# Mutating a nanobody against YncA

The target is the L-amino acid N-acyltransferase YncA from Actinomycetospora, possibly a single domain of it.

Target sequence: MTTEGPPTEQPEVRVRRAGAPDGDAVAALRRAWVEQRGRVAPGADPGFERGFATWWRAELSHHAVWVAEVRSGSGWGVVGSLDVAEVAAMPAPGRPGERWGYVGSLVALGAAPRGVPRRLLGAAVTHARERGLVRLVLRPSPAGAAFYRAAGFTPAGDDIVVLPTAGGGPGGTG

Starting nanobody, numbered sequentially rather than by an antibody scheme: EVQLVESGGGLVQAGGSLRLSCVASGIILEQESTAWYRQPPGNERDWVATINGDETDNADSVKGRFTVSRDNAKNTLYLQMNSLEPEDTATYYCWDFMKDIWGQGTLVTVSS

Modelled complex:
Amino acid sequence: MTTEGPPTEQPEVRVRRAGAPDGDAVAALRRAWVEQRGRVAPGADPGFERGFATWWRAELSHHAVWVAEVRSGSGWGVVGSLDVAEVAAMPAPGRPGERWGYVGSLVALGAAPRGVPRRLLGAAVTHARERGLVRLVLRPSPAGAAFYRAAGFTPAGDDIVVLPTAGGGPGGTG
Amino acid sequence: EVQLVESGGGLVQAGGSLRLSCVASGIILEQESTAWYRQPPGNERDWVATINGDETDNADSVKGRFTVSRDNAKNTLYLQMNSLEPEDTATYYCWDFMKDIWGQGTLVTVSS
Repeated sequence: MTTEGPPTEQPEVRVRRAGAPDGDAVAALRRAWVEQRGRVAPGADPGFERGFATWWRAELSHHAVWVAEVRSGSGWGVVGSLDVAEVAAMPAPGRPGERWGYVGSLVALGAAPRGVPRRLLGAAVTHARERGLVRLVLRPSPAGAAFYRAAGFTPAGDDIVVLPTAGGGPGGTG
Repeated sequence: EVQLVESGGGLVQAGGSLRLSCVASGIILEQESTAWYRQPPGNERDWVATINGDETDNADSVKGRFTVSRDNAKNTLYLQMNSLEPEDTATYYCWDFMKDIWGQGTLVTVSS
């Protein structure tokens, strides 16, 4: 009787910065995630991919996006992504403008290996430190709240205040 | 090599107190987001408390009873547990977010 070495852990996962060529893969991930959660019927919104590609081209330069990939045969399959929208405040003499990031999306497919959300968030934190972002901000779902708190996110307290404006329309608020 | 080593667990009566320690090597805790988790017998690991820089946060279930802190000179994370209840019986682990490294755990048993 022969045995191999110790049992293997999770499938090989890599996390990398997404670039312009990755738009279609990220769109496919977004569709798969929404459908897996039952939020839309399969194939709903058939214009989504074209609209996403337009958005990707127009907005990517103001975002940092990561993908998590797993080995699949001779290639790699995208199983998760994280999106940070970057903000640069207006500078003044003697006061360079602060830079900060909004985590607008962190998704992982149900079949993704354990730890993919942590790996994606870790990449964003490393990026924030290297780029001098002073903070990352997000609105957690109730289900995700413990994950972000465990990672070190805390409520902003009185340092950030919010005026809801959805009832007034997108162009009307200051 | 990064290591986290917990200690301070033991048997305590309900209402009592314990202080857990987590000594780190290979990382500088002051520069990390680190947390305590616990795993009750037969259950999943639950988040207990996190310290990141000077900010701390606790799970609602231990709010007001448990305090996380760090001694930078000793590179040691602490969990002060007061007003212990039998429901606090668990193996307690420290964890580093960025490295995804766990300690071996220390058992806390709270008797009624």

All structures and changes in binding here come from computation, and none has been measured.

## Mutant 1

Q: The starting nanobody is our first template, the design to beat. Its N58, in CDR2, forms a backbone hydrogen bond to target R149. Its F97, in CDR3, forms one to target R118 and rests against target R118, L121, G122 and A151. What happens with N58->V and F97->Y?

A: The mutant is far inferior by the score, so the template stays. No reliable binding position emerges, leaving no new contacts to read. Tyrosine may bring a hydroxyl into a largely nonpolar patch, but either mutation could be responsible.

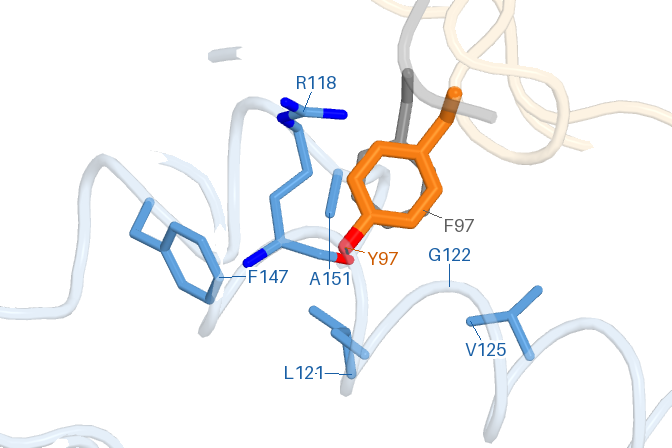
F97->Y beside target R118, L121, G122 and A151, with the old side chain gray, the new one orange and target residues blue. In every panel, a dashed line is a polar contact in that particular model; the text follows the consensus of the predictions, so the two can differ.

## Mutant 2

Q: Binder S33, in CDR1, hydrogen bonds to the backbone of target A151, while the backbone of binder N58 holds target R149. How do S33->G and N58->Y fare?

A: By the score, this pair is far inferior, and it is dropped. The complex cannot be modelled with confidence. Glycine removes the bonding hydroxyl and loosens the backbone, a plausible cost that cannot be separated from the effect of tyrosine.

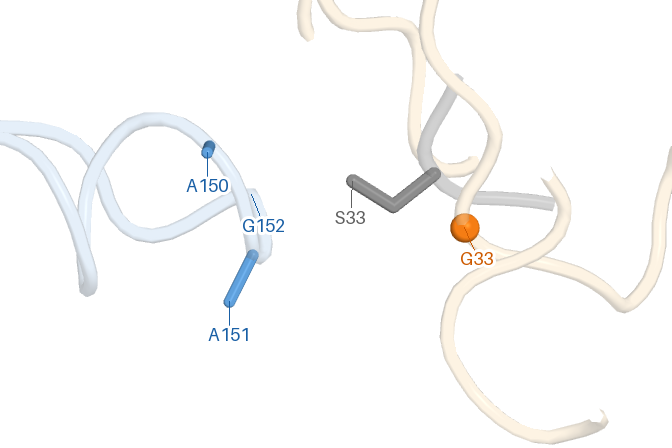
S33->G with target A150, A151 and G152.

## Mutant 3

Q: Binder Q31, in CDR1, only grazes target R129. What if Q31->P accompanies S33->G, which removes the serine bonded to target A151?

A: The result is far inferior by the score, and neither mutation is kept. The nanobody's placement is again uncertain. A second loss involving G33 suggests that this side chain matters, although proline could also distort the loop.

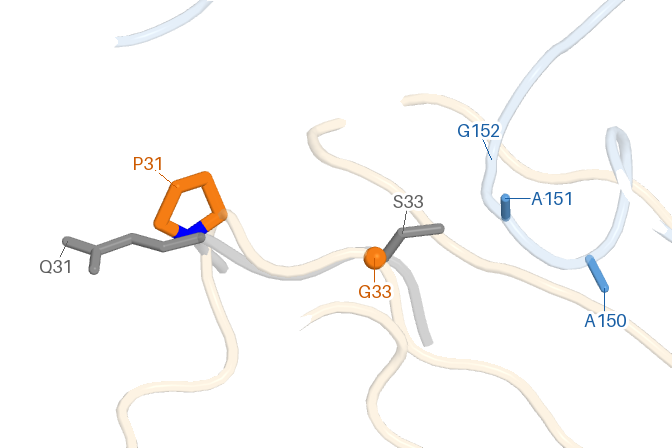
S33->G and Q31->P, shown with target A150, A151 and G152.

## Mutant 4

Q: Binder S33 and N58 hydrogen bond to target A151 and R149, respectively. What do S33->R and N58->R do?

A: They leave the mutant far inferior by the score, so the template stands. No dependable arrangement is predicted. The target face already carries R118, R129 and R149, so long, positive side chains may meet both repulsion and crowding.

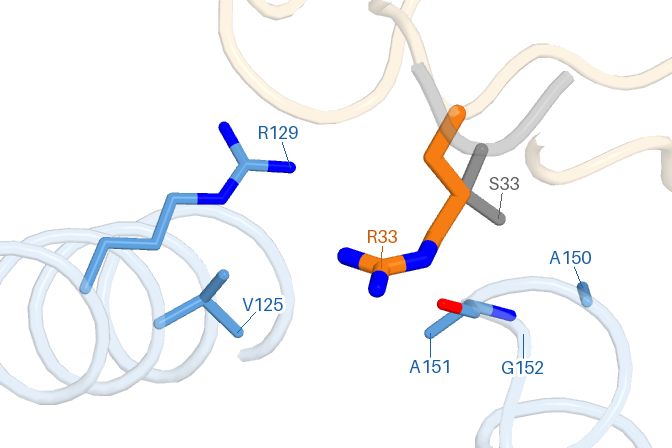
S33->R with target V125, R129, A150, A151 and G152.

## Mutant 5

Q: Binder F97 lies against target R118, L121, G122 and A151, with a backbone hydrogen bond to R118. What is the effect of F97->V alone?

A: Valine is inferior by the score, and F97 is retained. V97 keeps only the contact with target A151, and binder T50 loses its hydrogen bond to the backbone of target R149. Binder D57, M98 and D100 gain packing against target R149, R129 and R119, respectively, which evidently does not compensate. Valine is nonpolar too, but probably too short to cover the patch that the phenyl ring spans.

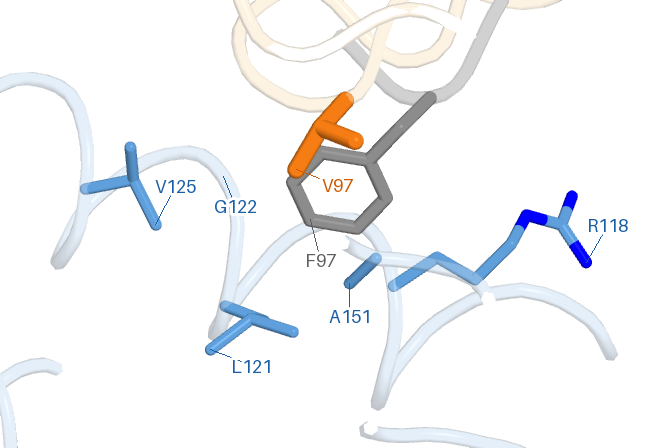
F97->V with target R118, L121, G122, V125 and A151.

## Mutant 6

Q: Binder E55, in CDR2, brushes target T154. Binder D100, in CDR3, leans on target R118 and forms a salt bridge with it. How do E55->Y and D100->I compare with the template?

A: They are far inferior by the score and are discarded. The prediction is too uncertain to assign contacts. Losing two negative charges opposite an arginine-rich surface may hurt, as may the added bulk, but neither mutation can be singled out.

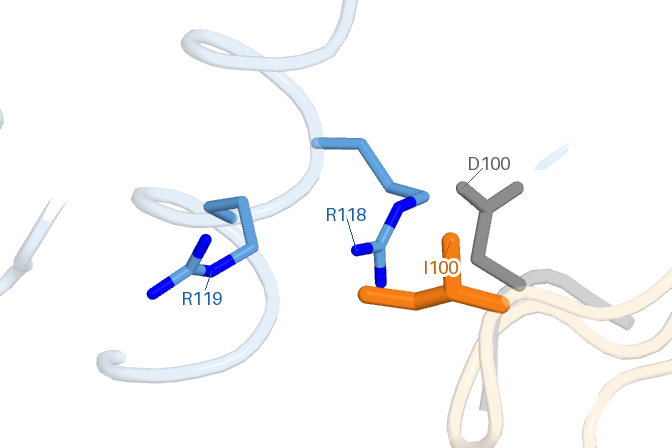
D100->I overlaid on the template's pose, with target R118 and R119.

## Mutant 7

Q: In CDR2, binder D57 makes a salt bridge with target R149. What follows from D57->P?

A: By the score the mutant is far inferior, so D57 stays. P57 sits against target T154, and binder E55 gains packing and a hydrogen bond there. However, the salt bridge is gone, and binder framework residue Y37 loses contact with target A150. The charge pair probably matters, although proline's constraint on the backbone may add to the cost.

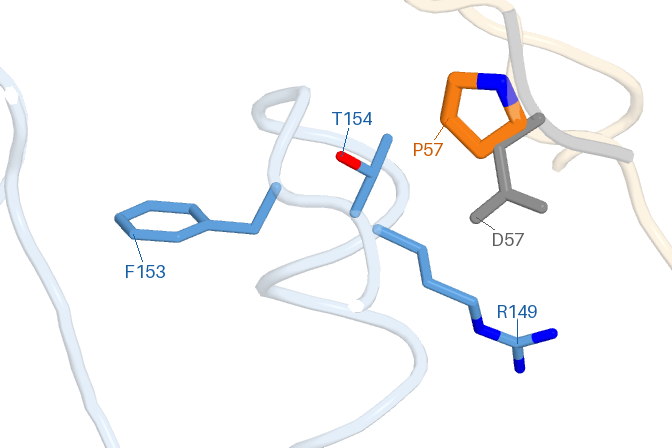
D57->P with target R149, F153 and T154.

## Mutant 8

Q: Binder Q31 has only a glancing contact with target R129. What does Q31->Y do by itself?

A: This single mutation is far inferior by the score and is not carried forward. Y31 likewise just skims target R129, so the contacts do not explain the loss.

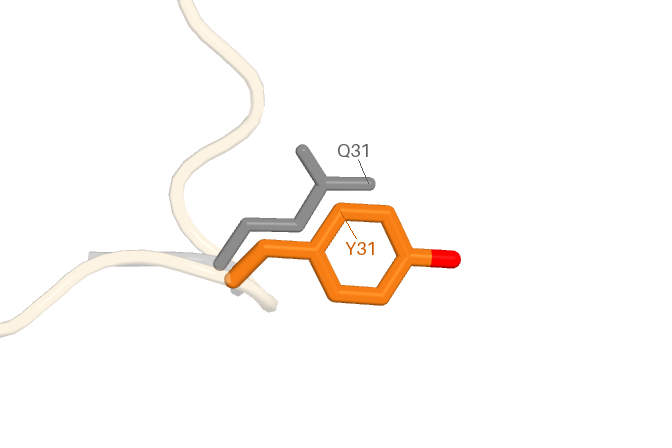
Q31->Y, with no target residue near enough to draw.

## Mutant 9

Q: Binder F97 covers target R118, L121, G122 and A151, and binder D100 pairs with the charge of target R118. What comes of F97->Y with D100->Y?

A: The double mutant is far inferior by the score, leaving the template unchanged. No trustworthy model of the complex results. Both mutants containing Y97 have done poorly, consistent with an unwelcome hydroxyl, but a large ring at position 100 could also crowd target R118.

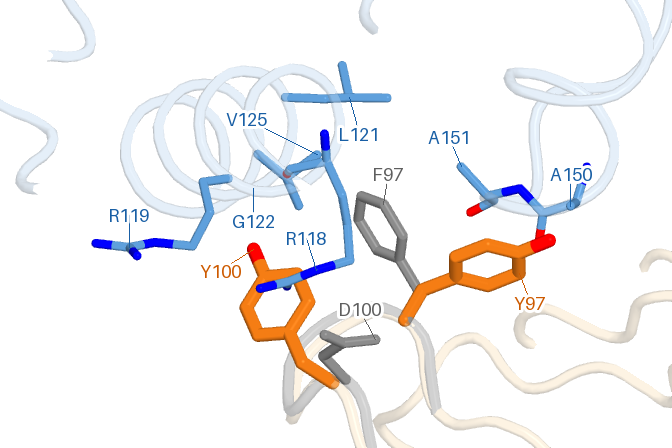
F97->Y and D100->Y overlaid on the template's pose, with target R118, R119, L121, G122 and A151.

## Mutant 10

Q: Binder D100 offers target R118 both packing and a salt bridge. What happens with D100->G?

A: The mutant is superior by the score and becomes the template. G100 scarcely reaches target R118, and no new contact accounts for the gain. Glycine may let CDR3 settle more comfortably. An exposed salt bridge can also be worth little, since both charges must give up some water to form it.

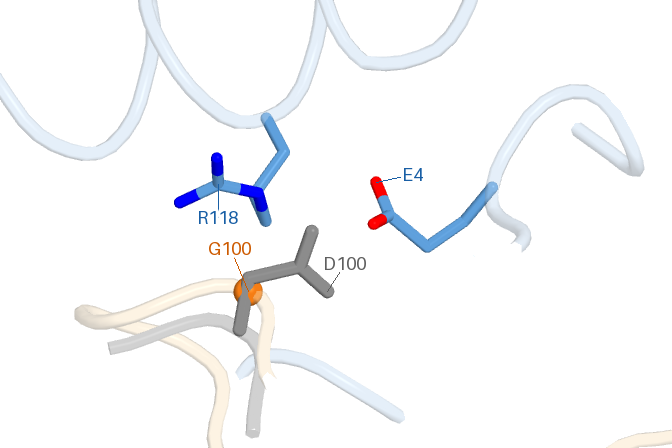
D100->G with target E4 and R118.

## Mutant 11

Q: In the new template, binder D54 in CDR2 has no lasting target contact, and G100 lightly brushes target R118. How do D54->E and G100->D fare?

A: The pair is inferior by the score, so D54 and G100 remain. E54 finds no steady partner either. D100 regains its packing and salt bridge with target R118, while binder M98 loses its backbone hydrogen bond to that arginine. Aspartate may draw R118 away from the loop backbone, though the starting design held both interactions and E54 may contribute.

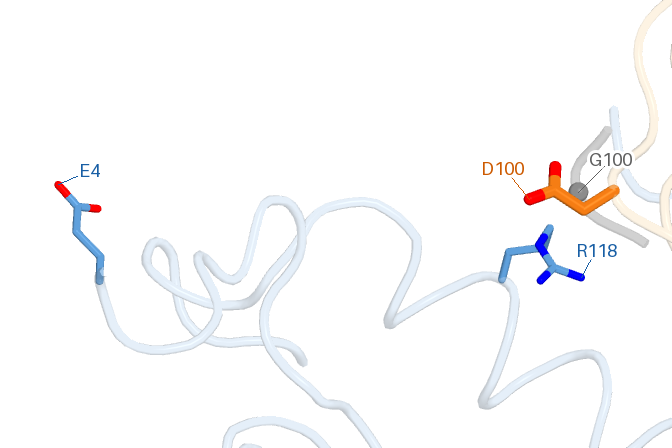
G100->D with target E4 and R118.

## Mutant 12

Q: Binder W95, in CDR3, presses against target E4, R118 and A150. What is the effect of W95->E?

A: By the score, glutamate is far inferior, and W95 is kept. E95 forms a salt bridge with target R118, and the nanobody shifts. The backbone of binder Q31 now hydrogen bonds to target R129, binder Y37 hydrogen bonds to target R118, and binder F97 meets target F147.

In exchange, binder Y37 leaves target A150, binder F97 leaves target L121, and binder T50 loses its bond to the backbone of target R149. The broad tryptophan ring probably seats the interface in a way that the new polar contacts cannot replace.

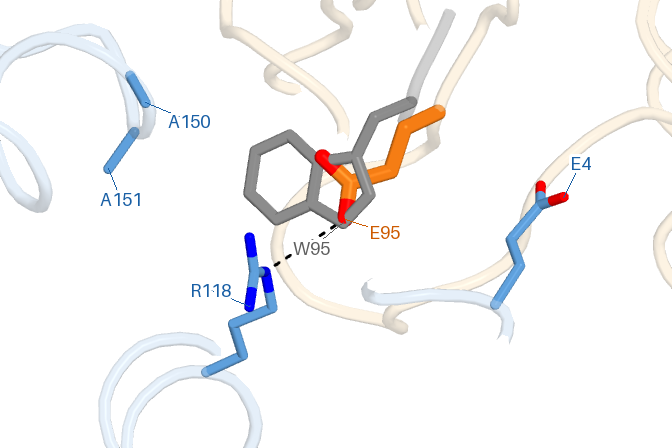
W95->E with target E4, R118, A150 and A151.

## Mutant 13

Q: Binder N58 bonds through its backbone to target R149, and binder G100 hardly contacts target R118. What do N58->Y and G100->D bring?

A: The combination is far inferior by the score, and the template holds. Y58 preserves the backbone bond, and D100 restores the packing and salt bridge with target R118. Earlier comparisons of D100 with G100 showed smaller gaps, so tyrosine may carry a cost of its own, although the contacts do not reveal one.

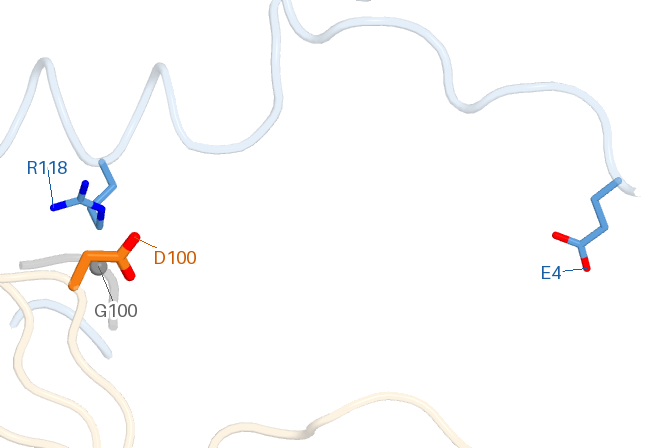
G100->D beside target E4 and R118.

## Mutant 14

Q: In this template, binder F97 spans target R118, L121, G122, V125 and A151, with its backbone bonded to R118. Binder G100 just grazes that arginine. What about F97->L with G100->I?

A: This mutant is far inferior by the score and is set aside. Its position on the target is unresolved. Leucine may cover the patch less well than a flat ring, and branched isoleucine may restrict CDR3, but their effects cannot be told apart.

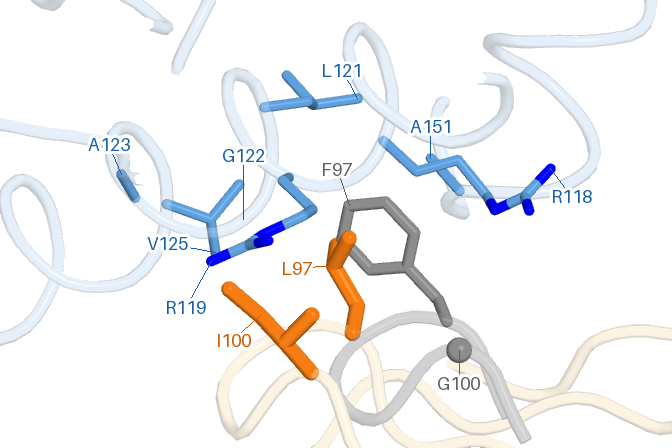
F97->L and G100->I with target R118, R119, L121, G122, V125 and A151.

## Mutant 15

Q: Binder S33 hydrogen bonds to the backbone of target A151, and the backbone of binder N58 bonds to target R149. How do S33->T and N58->F compare with the template?

A: Together they are superior by the score, and both join G100 in the template. T33 nestles against target A151 in place of the hydrogen bond, F58 keeps the backbone bond, and binder D57 gains packing against target T154.

Threonine's extra methyl group may suit the small, nonpolar alanine, where glycine offers nothing and arginine may be too large. Still, neither mutation was tried alone, so neither can take the credit. The contacts do not explain why F58 appears in a superior mutant and the similar Y58 only in inferior ones.

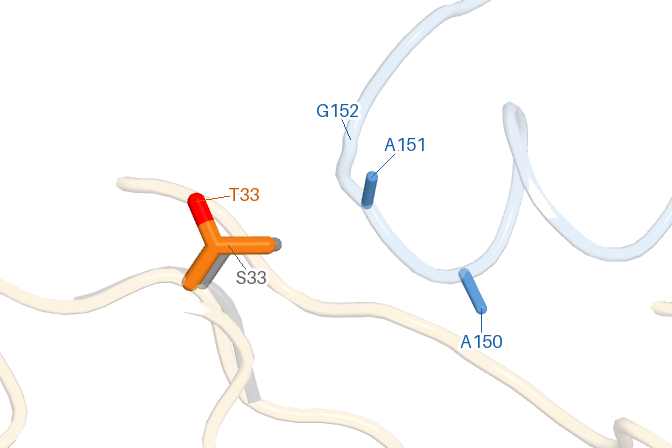
S33->T with target A150, A151 and G152.

## What the predictions favor

The best design overall is mutant 15, which carries S33->T, N58->F and D100->G. By the score it is far superior to the starting nanobody, and its interface is predicted with confidence.

Final sequence: EVQLVESGGGLVQAGGSLRLSCVASGIILEQETTAWYRQPPGNERDWVATINGDETDFADSVKGRFTVSRDNAKNTLYLQMNSLEPEDTATYYCWDFMKGIWGQGTLVTVSS

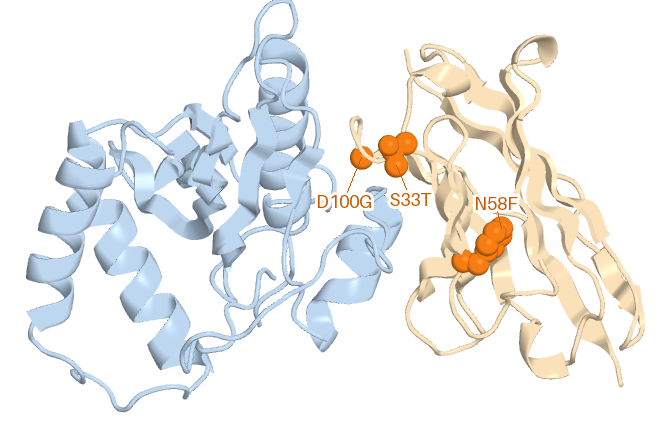
The whole final complex, with the target pale blue, the binder pale orange and side chains that differ from the start as orange spheres.

The predictions favor a nonpolar, aromatic core in CDR3. Binder W95 lies on target R118 and A150, while binder F97 reaches from the R118 to V125 stretch of target helix across to A151. Binder M98 adds packing on target G122 and V125, and the backbones of F97 and M98 both hold target R118. Glutamate at 95 and valine at 97 each weaken predicted binding. Tyrosine and leucine at 97 also look unpromising, though they were tried only in pairs.

Around target R149 and A150, the models favor keeping binder D57 for its salt bridge and the backbone hydrogen bond from position 58. Binder Y37, W47 and T50 pack here too, with T50 also bonding to the target backbone, but none was mutated. Binder K63 remains close to the like charge of target R149, at an untested cost. Small T33 and aromatic F58 are favored as a pair.

At binder position 100, glycine is preferred to aspartate despite the lost salt bridge, and every mutant with a bulky residue there fared poorly. The predictions also discourage tyrosine at 31, proline at 57, and the tested combinations with glycine or arginine at 33. Although this target face is rich in arginine, they favor preserving its aromatic packing over adding charge pairs.